Designing a minibinder for a pyridoxamine 5'-phosphate oxidase N-terminal domain-containing protein

Target, from unclassified Chloroflexota: MSQVDRPSMPPGYGLKPPSEGHGLLSWDFLRTRMEEAHNYWLVTTSANGLPHAAPVWGLWHRDAFYFSTDPSSRKGRNIALGRQVVVHLESGDEVAIVEGRPERVQENELLDQLDALYFRKYAFHLKGTPTYRVLPAKAFAWLEADFTGSATRWRLRA

Starting binder: MTRRELRRLLRILREGIERKEGATREIVQEAYEILEAVAGTDDPERIRNARRIAYHVIMNFLDP

Predicted complex (target, then binder):
């Protein structure tokens, strides 16, 4: 069950009703920006609760984010803890944020499809390196120029 | 990309090939070959792409 609304904010922030301003942004708004970005920021949490942020390359495919990293990297070790991560775009002016728990992709047919898409996007093959899927649990988007009239939250999974 | 940066990136990738195994080693090797192939070329787009690939591989597969 998907829900789309304004983010939760204190009343004084002046968020407009969903029908005013730019309105709630569409899933297509999020999808196209996630598809078109070259770099993404991945935020993970260490065993001690410390945040870690690193840029990654990745793919938006069938409403999920995919990326690859070595399991011994800081982000790879943090992902192994099974906690939620955040993926977001570079811009603070056109904002897109996705939250979810990464899962290792095991399906060979999907891995082949992702490798082809990755090569088309980056001119570089994944070649069977560990690949992770982030299915969105929540997502957010807004335009800085009209935060109160554009801010949008998707709640996709519990 | 300067000659100094090129030599530095190639050294880092070569050291990565020596210490990594399996699929990670294969993509580090590929990044090395892509970067080496642009040495001495005069193709800005090709050089830019090779540089991006090298830094991506270093950041995501060789060091945190």

The binder's second and third helices face a site made largely of target loops, including Trp57, Thr69, Asp70 and the stretch from Ala123 to Pro130. All structures and outcomes here are computed predictions, untested by experiment. Mutations are in the binder, and the starting sequence is the initial running best.

1. Q: Binder Glu26 grazes target Lys127, while Glu30 forms a salt bridge with it and touches Phe124. Rank Glu26Asp plus Glu30Arg against the running best: which is predicted to bind more strongly? A: Neither; they look equivalent. Asp26 has no stable contact, and Arg30 keeps Phe124 but loses the salt bridge, which seems dispensable here.

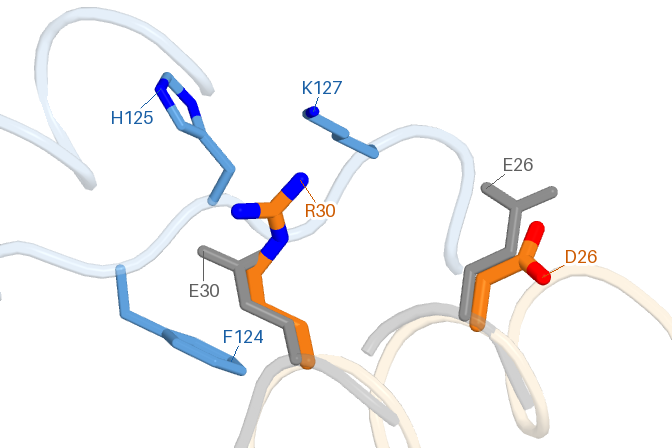
Glu26Asp and Glu30Arg near target Phe124 and Lys127, with old side chains gray, new ones orange and target residues blue. These views use one predicted model apiece and draw its polar contacts as dashes; only those that persist from model to model count as bonds in the text.

2. Q: Binder Ile27 rests against target Phe124, Lys127 and Thr129. If I introduce Ile27Leu, does predicted binding go down? A: No, it holds steady. Leucine keeps those partners and adds Leu126, apparently an even trade between similar hydrophobic side chains.

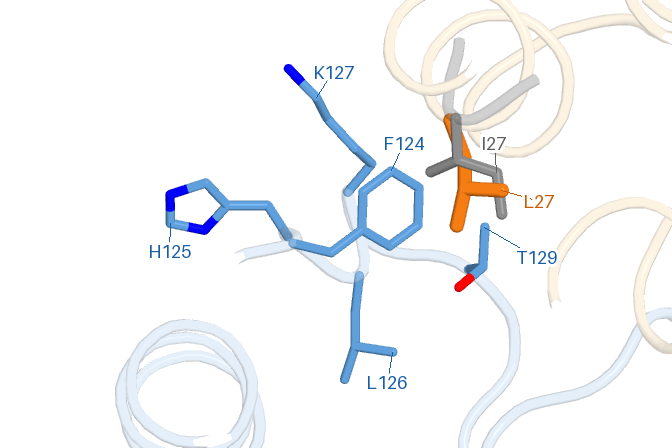
Ile27Leu with target Phe124, Leu126, Lys127 and Thr129.

3. Q: Binder His56 touches target Trp57 and hydrogen-bonds to Tyr118; Phe61 lies against Ser68, Thr69, Asp70 and Thr129. Would His56Val plus Phe61His make a stronger or weaker candidate? A: Neither; predicted binding seems equivalent. Val56 keeps only Trp57, while His61 stays among the same neighbours and hydrogen-bonds to Asp70's backbone. Loss and gain may cancel.

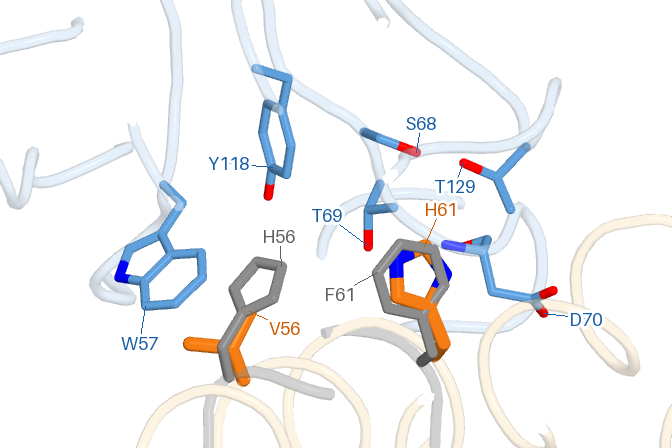
His56Val and Phe61His with target Trp57, Ser68, Asp70 and Tyr118.

4. Q: Binder Ile27 meets target Phe124, Lys127 and Thr129, while Gln29 has no lasting contact. How does Ile27His plus Gln29Glu rank against the running best? A: They are level in predicted binding. His27 keeps Phe124 and Thr129, and Glu29 stays uninvolved. Binder Glu30 loses its salt bridge, but His56 reaches target Phe124, perhaps compensating.

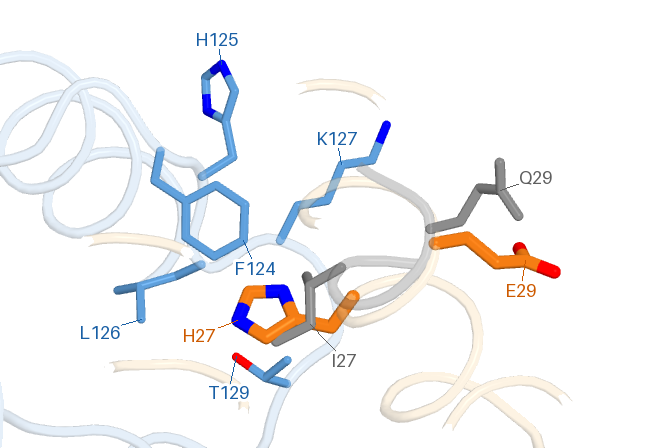
Ile27His and Gln29Glu near target Phe124, Lys127 and Thr129.

5. Q: Binder Ala23 sits against target Gly128 and Thr129, and Glu30 against Phe124 and Lys127. If I introduce Ala23Leu and Glu30Pro, does predicted binding go down? A: Yes, it drops, and the binder cannot be placed reliably. Proline may disrupt the second helix, or leucine may crowd the target loop.

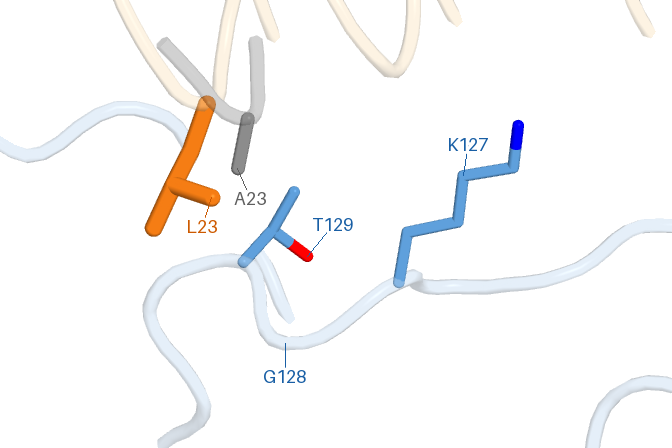
Ala23Leu with target Lys127, Gly128 and Thr129.

6. Q: Binder Glu30 engages target Phe124 and Lys127, and Phe61 meets Ser68, Thr69, Asp70 and Thr129. Would Glu30Asp plus Phe61Tyr be a stronger or weaker candidate? A: Stronger, by prediction, and it becomes the running best. Both positions keep their partners, and Tyr61 adds a hydrogen bond to Ser68. A hydroxyl plausibly suits this polar patch, though either mutation could be responsible.

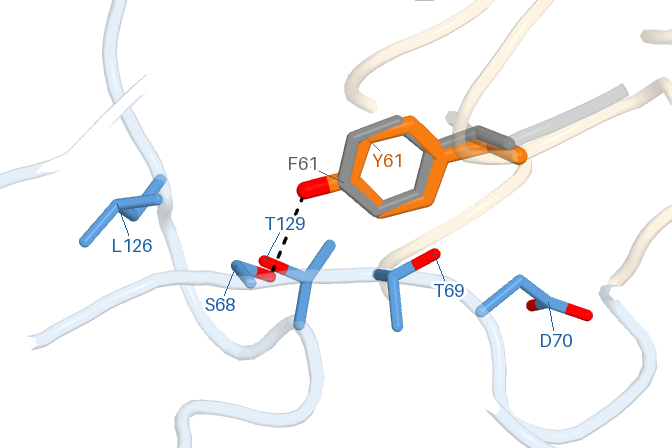
Phe61Tyr with target Ser68, Thr69, Asp70 and Thr129.

7. Q: Binder Ala31 touches target Phe124, and Asn49 brushes Tyr122 and Ala123. Rank Ala31Lys plus Asn49Trp against the running best: which binds more strongly in the model? A: The running best, by far. The variant has no dependable placement. A long, charged lysine may fit poorly beside Phe124, but the bulky tryptophan could also be at fault.

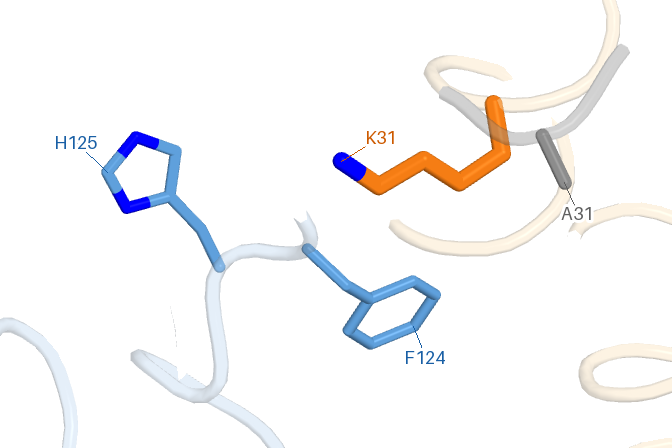
Ala31Lys with target Phe124 and His125.

8. Q: Binder Glu26 only skims target Lys127. If I introduce Glu26Arg, does predicted binding go down? A: Yes, it falls, although Arg26 hydrogen-bonds to Lys127's backbone and nearby binder residues gain contacts. Replacing a negative charge with a positive one beside a lysine may outweigh those gains.

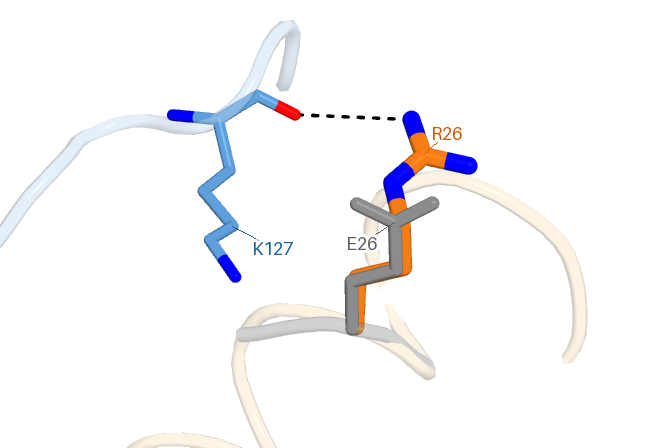
Glu26Arg with target Lys127.

9. Q: Binder Arg52 grazes target His38 and Trp57; Tyr61 hydrogen-bonds to Ser68 and touches Thr69, Asp70 and Thr129. Would Arg52Leu plus Tyr61Lys be a stronger or weaker candidate? A: Much weaker, the prediction suggests, with no trustworthy binding arrangement. Lysine's charge may be hard to accommodate where the ring sat, though Leu52 may contribute.

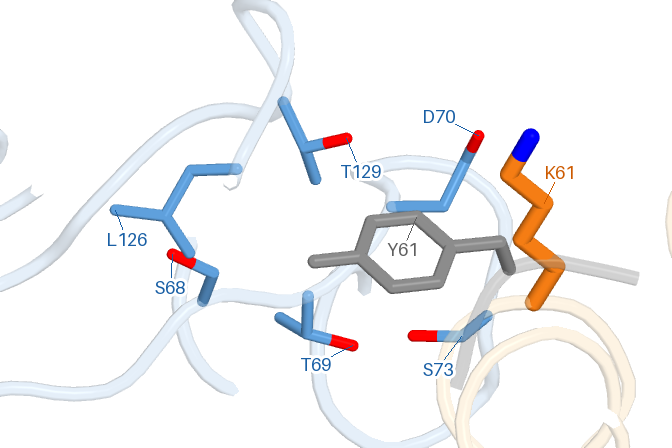
Tyr61Lys with target Ser68, Thr69, Asp70 and Thr129.

10. Q: Binder Arg52 lightly meets target His38 and Trp57, while His56 contacts Trp57 and Tyr118. Rank Arg52Asp plus His56Asn against the running best: which is predicted to bind more strongly? A: The variant appears stronger and becomes the running best. Both new residues lie against Trp57, and the Tyr118 hydrogen bond disappears. Shorter side chains may fit the tryptophan better, but their separate effects are unknown.

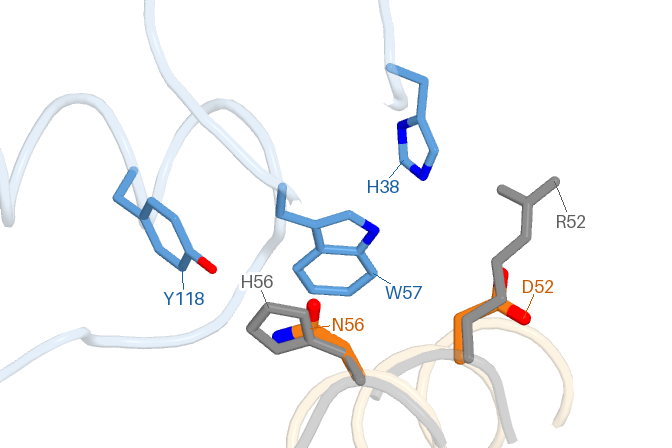
Arg52Asp and His56Asn with target His38, Trp57 and Tyr118.

11. Q: Binder Glu26 still just brushes target Lys127. If I introduce Glu26Tyr, does predicted binding go down? A: Yes, it drops. Tyr26 makes equally little contact, and neighbouring residues shift partners along the target loop. Like arginine, tyrosine adds bulk and removes an acid near Lys127; either change could explain both results.

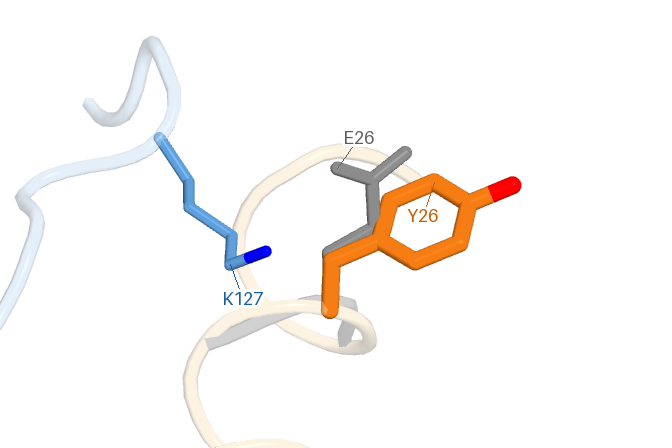
Glu26Tyr with target Lys127.

12. Q: Binder Ala23 nestles against target Gly128 and Thr129. Would Ala23Asp be a stronger or weaker candidate? A: Neither; modelled binding seems equivalent. Asp23 keeps both contacts, so there appears to be room for a short polar group. Binder Glu26 gains a salt bridge to target Lys127 without evident benefit.

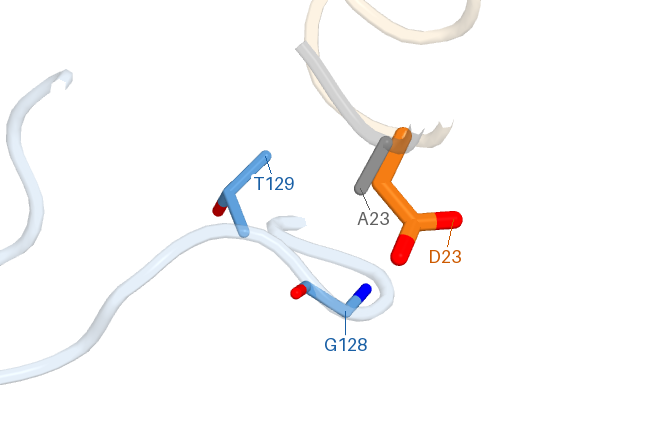
Ala23Asp with target Gly128 and Thr129.

13. Q: Binder Tyr61 hydrogen-bonds to target Ser68 and lies against Thr69, Asp70 and Thr129. How does Tyr61Gln rank against the running best? A: They look equivalent in predicted binding. Gln61 loses Thr129 but retains Thr69 and the Ser68 bond, adding hydrogen bonds to the backbones of Ser68 and Asp70. These may substitute for the ring's packing.

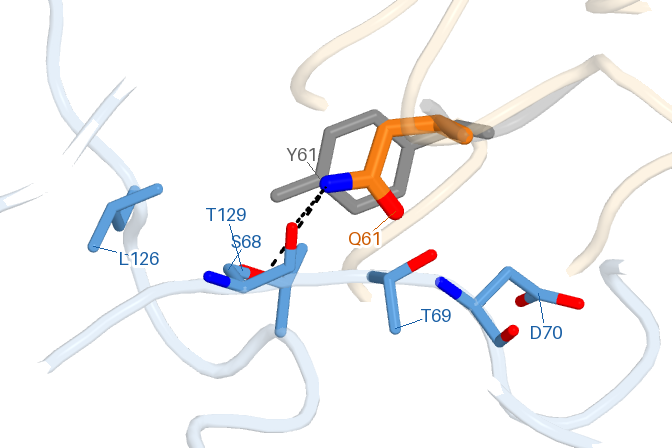
Tyr61Gln with target Ser68, Thr69, Asp70 and Thr129.

14. Q: Binder Asn56 rests on target Trp57. If I introduce Asn56Tyr, does predicted binding go down? A: Yes, it declines. Tyr56 keeps Trp57, reaches Phe124 and hydrogen-bonds to Tyr118, but binder Asp30 and Ala31 lose touch with Phe124. The large ring may disturb how the second helix meets that residue.

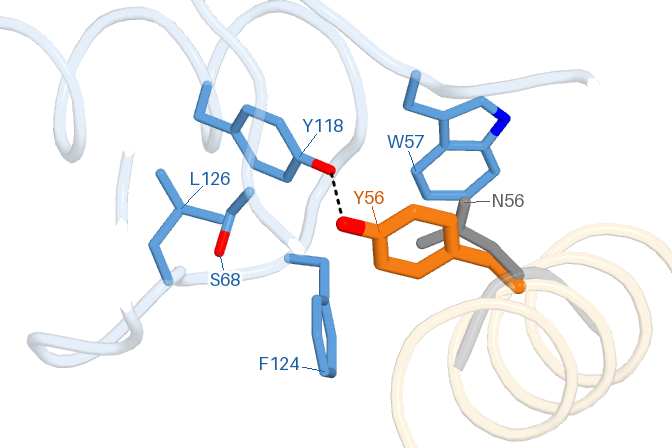
Asn56Tyr with target Trp57, Tyr118 and Phe124.

15. Q: Binder Ile27 contacts target Phe124, Lys127 and Thr129. Would Ile27Met be a stronger or weaker candidate? A: Neither, by prediction. Flexible Met27 trades Lys127 for Leu126. Binder Asp30 loses target Phe124, while Asn49 gains a hydrogen bond to Tyr122's backbone, so the changes may balance.

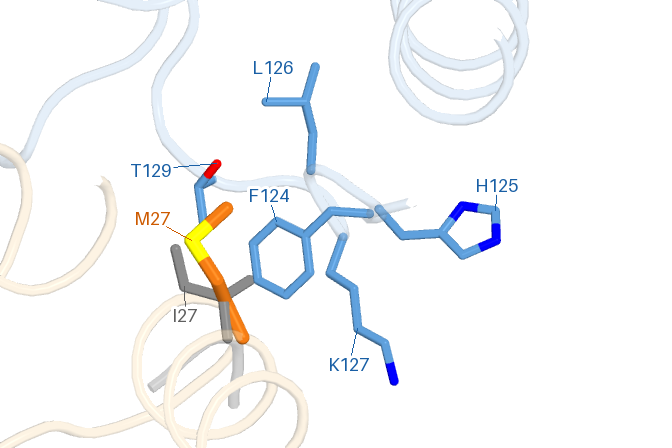
Ile27Met with target Phe124, Leu126, Lys127 and Thr129.

16. Q: Binder Ile27 again starts against target Phe124, Lys127 and Thr129. Rank Ile27Val against the running best: which is predicted to bind more strongly? A: The variant appears stronger and becomes the running best. Valine has the same partners, so the contacts do not explain the gain. Its smaller size may let the helix sit more comfortably.

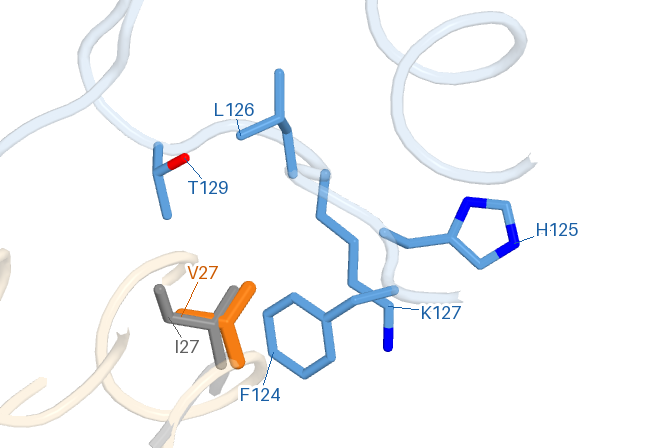
Ile27Val with target Phe124, Lys127 and Thr129.

17. Q: Binder Thr24, initially hydrogen-bonded to target Asp70, now only grazes Asp70, Thr129 and Pro130. If I introduce Thr24Ile, does predicted binding go down? A: No, it goes up, giving a new running best. Ile24 settles against Asp70 and Pro130, where its larger hydrocarbon surface probably complements the proline ring.

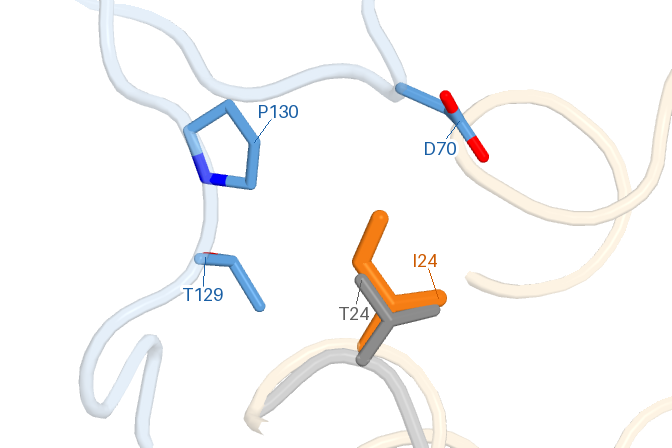
Thr24Ile with target Asp70, Thr129 and Pro130.

The best design overall carries Thr24Ile, Ile27Val, Glu30Asp, Arg52Asp, His56Asn and Phe61Tyr. It is predicted to bind far better than the start, with a confidently modelled interface.

Final binder: MTRRELRRLLRILREGIERKEGAIREVVQDAYEILEAVAGTDDPERIRNARDIAYNVIMNYLDP

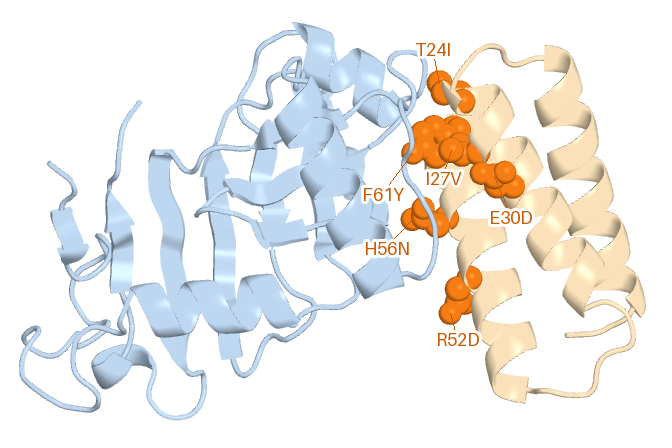
The final complex, with the target pale blue, the binder pale orange and side chains that differ from the start as orange spheres.

What does this target want? The predictions favor a largely hydrophobic cradle for target Phe124, formed by binder Val27, Ala31, Ile34, Ile53 and Val57, with Asp30 at its edge pairing with target Lys127. Binder position 27 tolerates several side chains but does best with compact valine. Isoleucine at 24 suits target Pro130, and alanine or aspartate at 23 fits beside Gly128 and Thr129.

Against target Trp57, the predictions favor short polar residues, Asp52 and Asn56, as a pair. Along target Ser68 to Asp70, they favor tyrosine or glutamine at binder position 61, each able to hydrogen-bond to Ser68. Binder Lys20's salt bridge and Asn60's backbone hydrogen bonds also hold this loop, though neither residue was varied.

The predictions disfavor arginine or tyrosine at binder position 26 and tyrosine at 56, even where these add hydrogen bonds. They also suggest caution with proline at 30 and lysine at 31 or 61, each seen only alongside another mutation.